Designing a minibinder against a Gutmannvirinae minor capsid protein

The target is putative minor capsid protein 1 from Gutmannvirinae: MMKPIPKHLLIHTVQYAEYTGTSGGWGGTGGSYKPAVAYKQVRMEPSTKLLTDSTGNSVSAKAVLFIDMVNSDYNNNIPKEKSKITFEGITFIVGQVDYLYARTLHHLEVYLV

The starting design is a helical minibinder of 86 residues: GKFRRMIDELEKRVKAGDQEDAFWQAIMIARRYGSSYEEVLKNPKGFRKGMKKRHKELFPDDDPTDEELDEMTKLLVKVIKKYLSQ

The site combines the target's N-terminal segment, from M1 through the helical H8 and L9, with a strand surface carrying R43, E45, P46, F66, H106, H107 and E109, and a loop from S47 to K49. The starting binder meets it mostly with helix 2, presenting E20, D21, W24, Q25, M28, R31 and R32. Its R13, on helix 1, reaches target H8, while its R54 and L58, on helix 4, lie against target T48. All structures and outcomes here come from computer models, and none is measured.

The first candidate changes binder Y to T at position 33, on helix 2, and the modelled interaction gets weaker. The tyrosine only grazes target T48, and the mutant cannot be placed reliably on the target, so the contacts do not explain the loss. Threonine's branched side chain may suit the helix less well. The starting design remains the current lead.

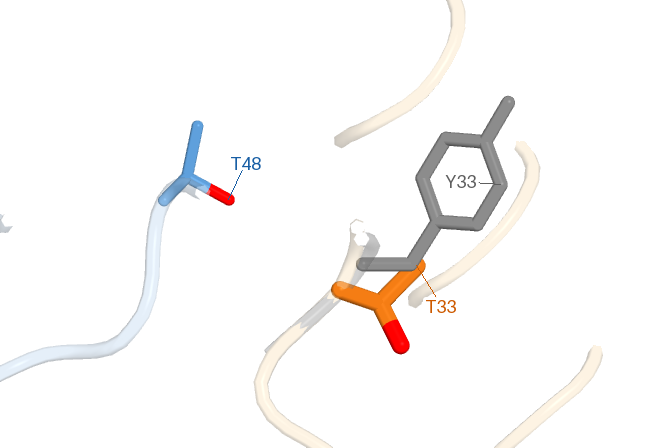
Y to T at binder position 33 beside target T48, with the old side chain gray, the new one orange and the target's residues blue. Dashes in these pictures mark polar contacts in a single prediction; the text follows the consensus of the predictions, so the two can differ.

Changing M to F at position 28, on helix 2, together with F to Y at position 59, in a loop, makes the modelled interaction much stronger. F28 lies against the same target residues as the methionine: L9, R43, E45 and F66. Position 59 just brushes target P46 with either ring. Elsewhere, binder E20 gains contact with target P6 and binder W24 with target L9, while binder Q25 and L58 lose target L9 and P46, respectively. A rigid aromatic ring plausibly fills the patch between L9 and F66 better than a flexible methionine, though the two mutations cannot be credited separately. Both are carried forward.

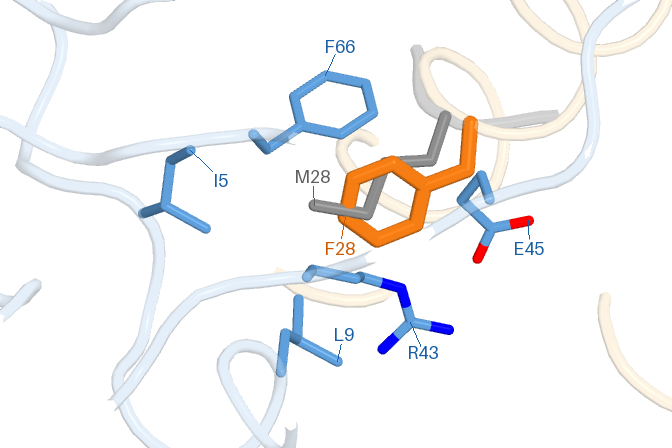
M to F at binder position 28, with target I5, L9, R43, E45 and F66.

On this new lead, E to D at position 20 and F to Y at position 28 give a much weaker modelled interaction. Binder residue 20 trades contact with target P6 for a salt bridge to target K3, and Y28 keeps the neighbours of F28. The contacts show no obvious cause, but the added hydroxyl may be costly to bury without a hydrogen-bonding partner. Neither mutation is kept.

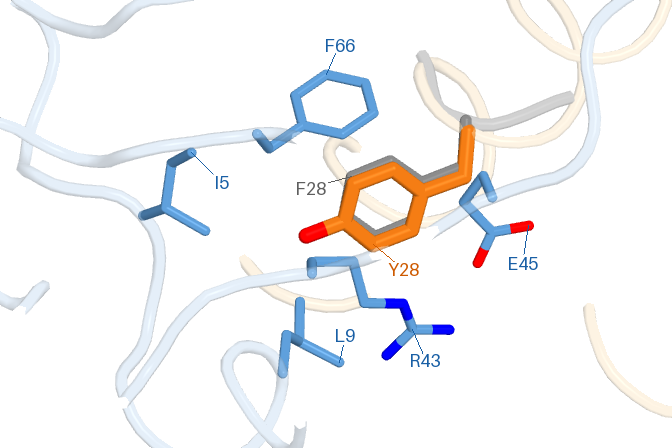
F to Y at binder position 28, with target I5, L9, R43, E45 and F66.

Next comes R to D at position 54, on helix 4, and the modelled interaction gets stronger. In the current lead the arginine simply rests against target T48, whereas the aspartate both touches it and forms a hydrogen bond. A short carboxylate is a good acceptor for a threonine hydroxyl, and its charge may also suit a target loop that carries K49. This candidate becomes the current lead.

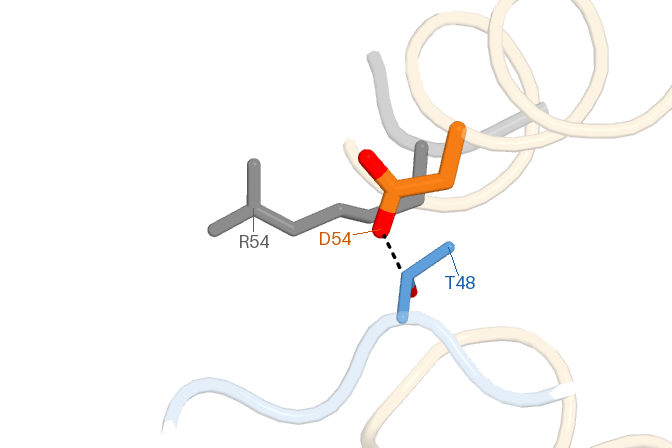
R to D at binder position 54, with target T48.

With F to M at position 28 and G to A at position 34, the modelled interaction weakens sharply. In the lead, F28 sits between target L9 and F66, and the loop residue G34 skims target S47, T48 and K49. The mutant has no dependable bound arrangement to compare. Losing the ring could be responsible, as could restricting a turn that needs glycine's flexibility. The lead is unchanged.

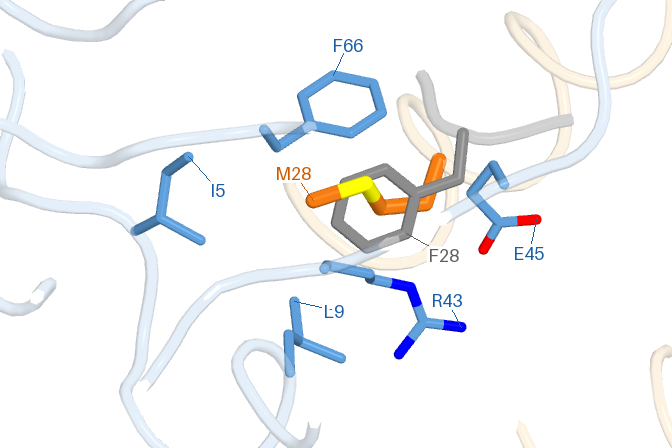
F to M at binder position 28, with target I5, L9, R43, E45 and F66.

K to E at position 45, on helix 4, and L to V at position 69, on helix 5, leave the modelled interaction about the same. Neither binder position makes lasting contact with the target before or after, which fits the lack of effect even from a charge reversal. The mutations are not retained.

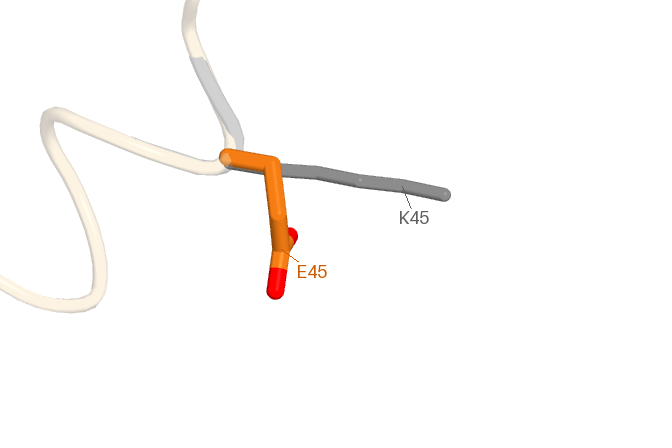
K to E at binder position 45, with no target residue near enough to draw.

Mutating W to L at position 24, on helix 2, makes the modelled interaction much weaker. The tryptophan spans target M2, I5, P6 and L9 in the N-terminal segment and H106 and H107 on the strand surface. With leucine, the binder's placement becomes uncertain. Leucine is hydrophobic too, so the likely requirement is the broad, flat indole that reaches both parts of the site. W24 stays.

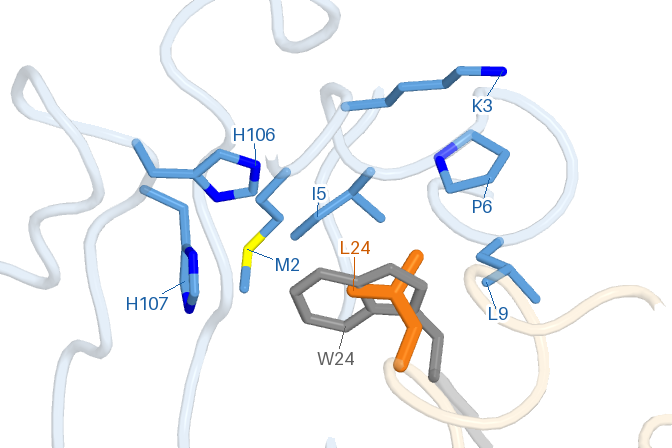
W to L at binder position 24, with target M2, K3, I5, P6, L9, H106 and H107.

A pair on helix 4, D to N at position 54 and L to W at position 58, greatly weakens the modelled interaction. N54 still touches and hydrogen bonds to target T48. W58 extends the leucine's contact with T48 to target S47 and K62, so wider contact is no guarantee of improvement. The bulky ring may crowd the loop, or the lost negative charge may matter. The lead keeps D54 and L58.

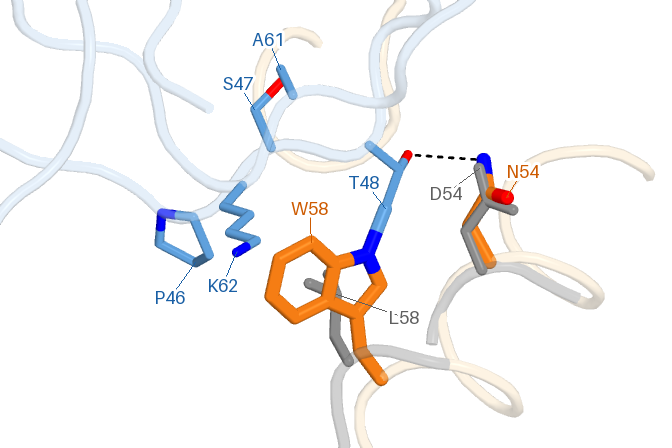
L to W at binder position 58 and D to N at position 54, with target P46, S47, T48, A61 and K62.

When F to M at position 28 is combined with D to K at position 54, the modelled interaction gets much weaker. M28 touches the same target residues as the ring, and K54 stays against target T48, with its hydrogen bond going to the backbone. Binder W24 loses target L9, and binder R31 loses its backbone hydrogen bond to target S47. Restoring methionine at one position and positive charge at the other may loosen the seating of helix 2, although their shares are unknown. The candidate is set aside.

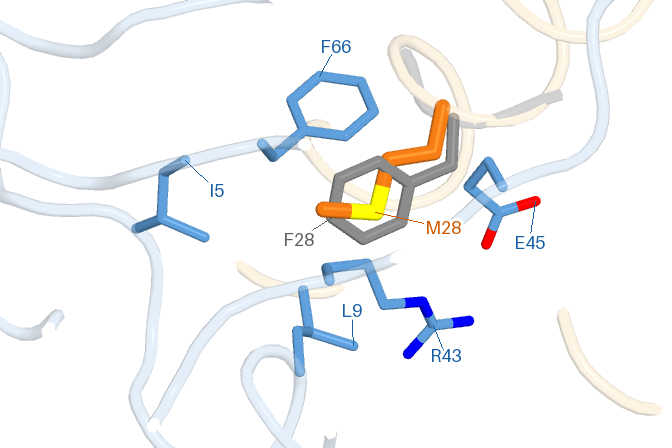
F to M at binder position 28, among target I5, L9, R43, E45 and F66.

After T to S at position 65, the modelled interaction is essentially unchanged. This binder loop residue has no persistent target contact in either form, so removing its methyl group would be expected to matter little. The lead retains threonine.

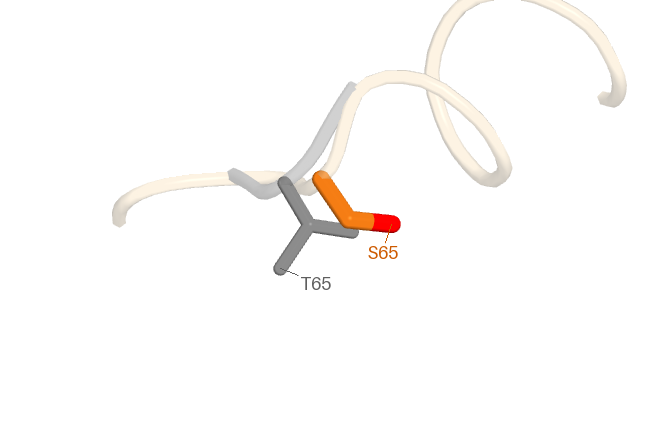
T to S at binder position 65, with no target residue close enough to show.

The next candidate carries F to I at position 28 and R to K at position 31, and its modelled interaction is far weaker. K31 preserves the arginine's salt bridge to target E109, its contact with F66 and the backbone hydrogen bond to S47. I28 still meets target R43, E45 and F66 but no longer reaches L9. Binder R32 also loses a backbone hydrogen bond to target T48, while binder L58 gains target P46. Isoleucine's shorter reach is a plausible cause, though lysine may be an imperfect substitute as well. Both are discarded.

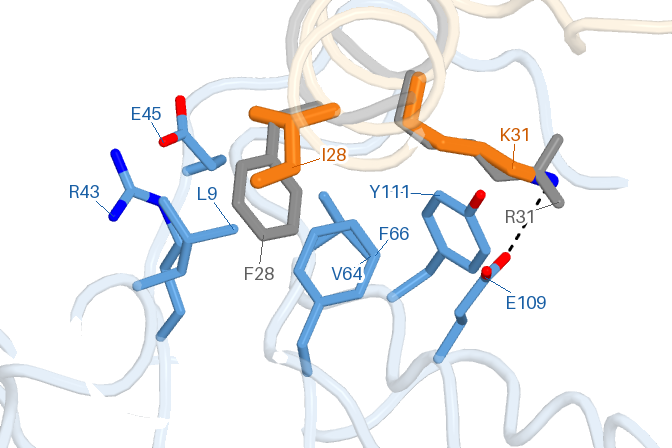
R to K at binder position 31 and F to I at position 28, with target L9, R43, E45, V64, F66, E109 and Y111.

E to F at position 20 with Y to F at position 33 leaves the modelled interaction much weaker. In the lead, E20 lies along target K3 and P6, and Y33 makes only glancing contact with target T48. The mutant complex is too uncertain to read. Replacing an acid beside a lysine with a hydrophobic ring may be unfavorable, but a role for the tyrosine hydroxyl cannot be excluded. The current lead stands.

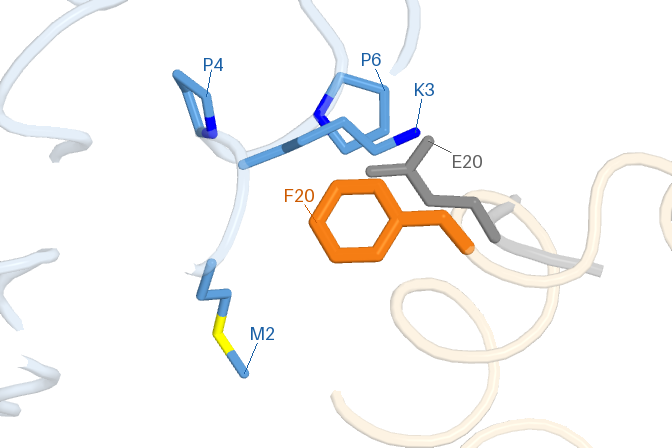
E to F at binder position 20, with target M2, K3, P4 and P6.

On its own, F to W at position 28 sharply weakens the modelled interaction. Phenylalanine fits among target L9, R43, E45 and F66, whereas the tryptophan variant finds no convincing placement. The indole is probably too large for that space. Together with the methionine, tyrosine and isoleucine candidates, this suggests a patch that is selective about size, shape and polarity. F28 remains.

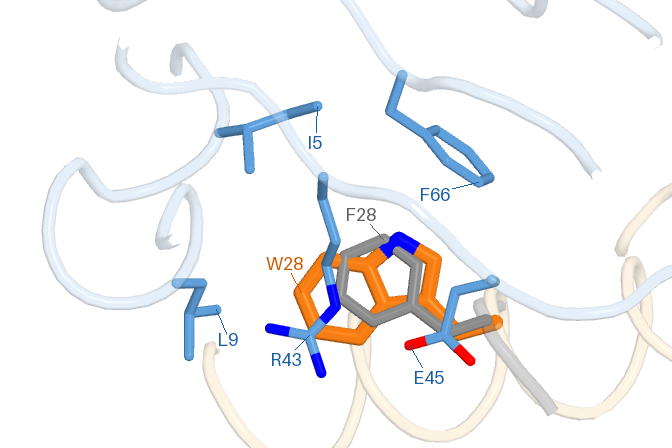
F to W at binder position 28, with target I5, L9, R43, E45 and F66.

E to D at position 20, now tried alone, makes little difference to the modelled interaction. The glutamate's contacts with target K3 and P6 give way to a salt bridge with K3, apparently an even trade. The mutation is not adopted here. It does point to Y28 as the likelier problem in the earlier pairing, although that binder still had R54.

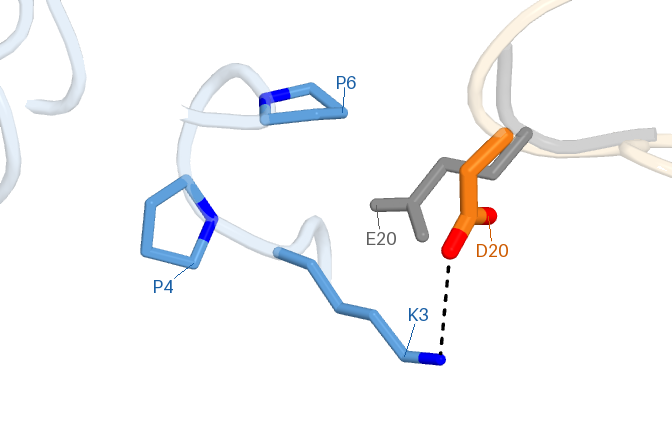
E to D at binder position 20, with target K3, P4 and P6.

Changing R to F at position 32 and L to A at position 58 makes the modelled interaction far weaker. Binder R32 forms a salt bridge with target E45, lies against P46 and makes backbone hydrogen bonds with T48, which binder L58 also touches. No trustworthy arrangement emerges for the mutant. Phenylalanine cannot supply the charge pair and alanine has little reach, so either could undermine this side of the interface. Neither is carried forward.

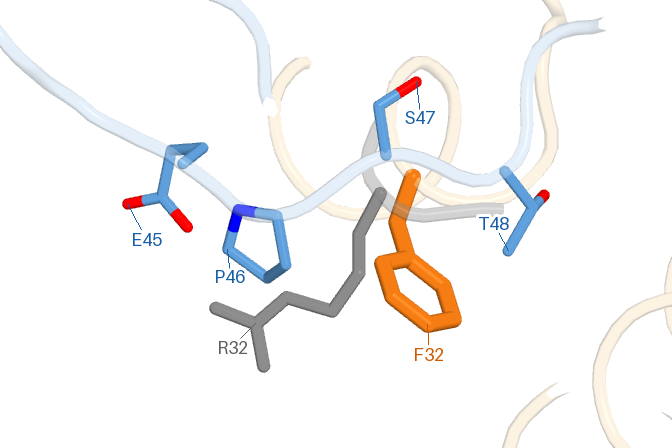
R to F at binder position 32, with target E45, P46, S47 and T48.

For D to N at position 21 plus F to M at position 28, the modelled interaction is much weaker. In the lead, D21 hydrogen bonds to target H8 and touches L9, a residue that binder F28 also covers. The new contacts cannot be assigned with confidence. An amide may partner the histidine less well than a carboxylate, but losing the ring at 28 could be enough by itself. The lead is kept.

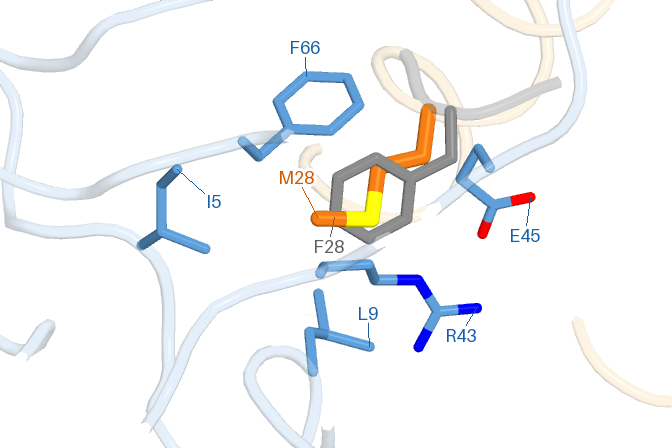
F to M at binder position 28, beside target I5, L9, R43, E45 and F66.

R to Q at position 31 and R to G at position 32 together weaken the modelled interaction greatly. These arginines pair with target E109 and E45, respectively, and hydrogen bond to the target loop at S47 and T48. Without them the binder has no well-defined position. Removing both positive charges probably costs the salt bridges, and glycine may also destabilize helix 2. Both arginines stay.

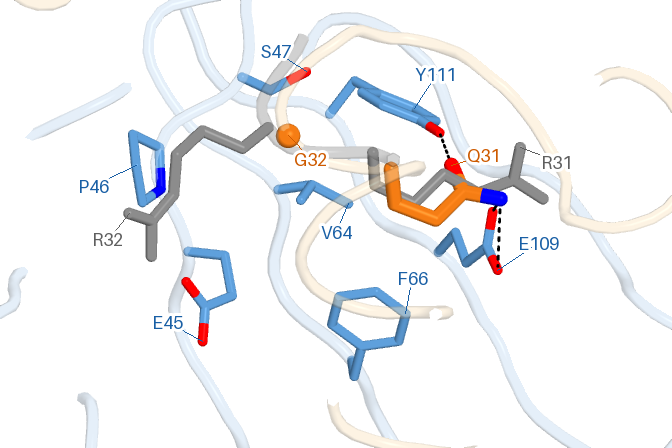
R to Q at binder position 31 and R to G at position 32, with target E45, P46, S47, V64, F66, E109 and Y111.

Pairing E to D at position 20 with I to A at position 29, both on helix 2, makes the modelled interaction stronger. D20 again replaces contacts with target K3 and P6 by a salt bridge to K3, while position 29 has no consistent target contact in either form. Binder L58 gains target P46, and binder W24 loses target L9. Since D20 alone changes little, A29 appears to contribute, by itself or in concert with D20. It may let the helices settle differently, but the contacts do not establish that. Both mutations are kept.

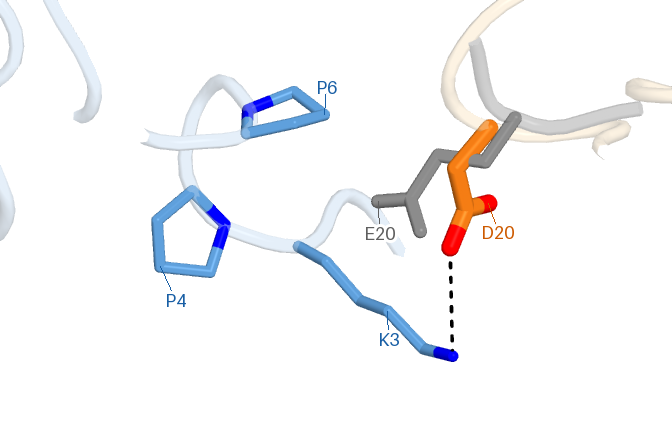
E to D at binder position 20, beside target K3, P4 and P6.

That candidate is the best overall, with a confidently predicted interface and a modelled interaction much stronger than at the start. It carries the new residues D20, F28, A29, D54 and Y59: GKFRRMIDELEKRVKAGDQDDAFWQAIFAARRYGSSYEEVLKNPKGFRKGMKKDHKELYPDDDPTDEELDEMTKLLVKVIKKYLSQ

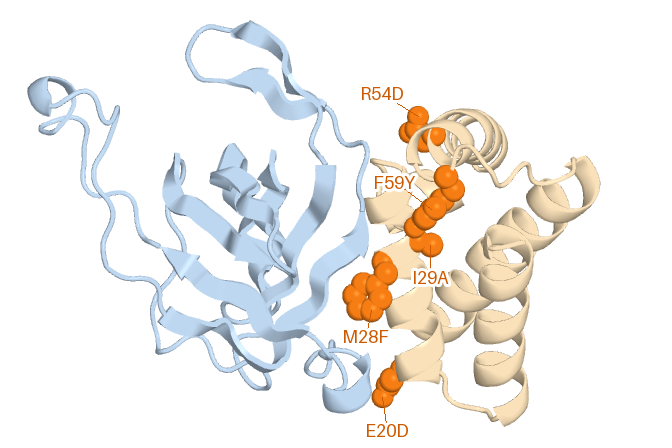
The whole final complex, with the target pale blue, the binder pale orange and the side chains that differ from the start as orange spheres.

For this target, the predictions favor a binder helix with an aromatic centre and charged flanks. At the centre, W24 bridges the target's N-terminal segment and H106 and H107, while F28 covers target L9 and F66, with binder I27 also touching F66. On one flank, acidic residues at binder positions 20 and 21 meet target K3 and H8. On the other, arginines at 31 and 32 pair with target E109 and E45. From helix 4, the preferred partners for target T48 are an aspartate at 54 and a leucine at 58. A small residue at 29 is favored alongside D20, while the contribution of Y59 is unresolved.

The clearest binder mutations to avoid, each predicted to weaken binding on its own, are leucine at 24, tryptophan at 28 and threonine at 33, and arginine fares worse than aspartate at 54. With less certainty, because they come in pairs, the predictions also disfavor methionine, isoleucine or tyrosine at 28, removing the charges at 20, 21, 31 or 32, and making residue 58 much larger or smaller.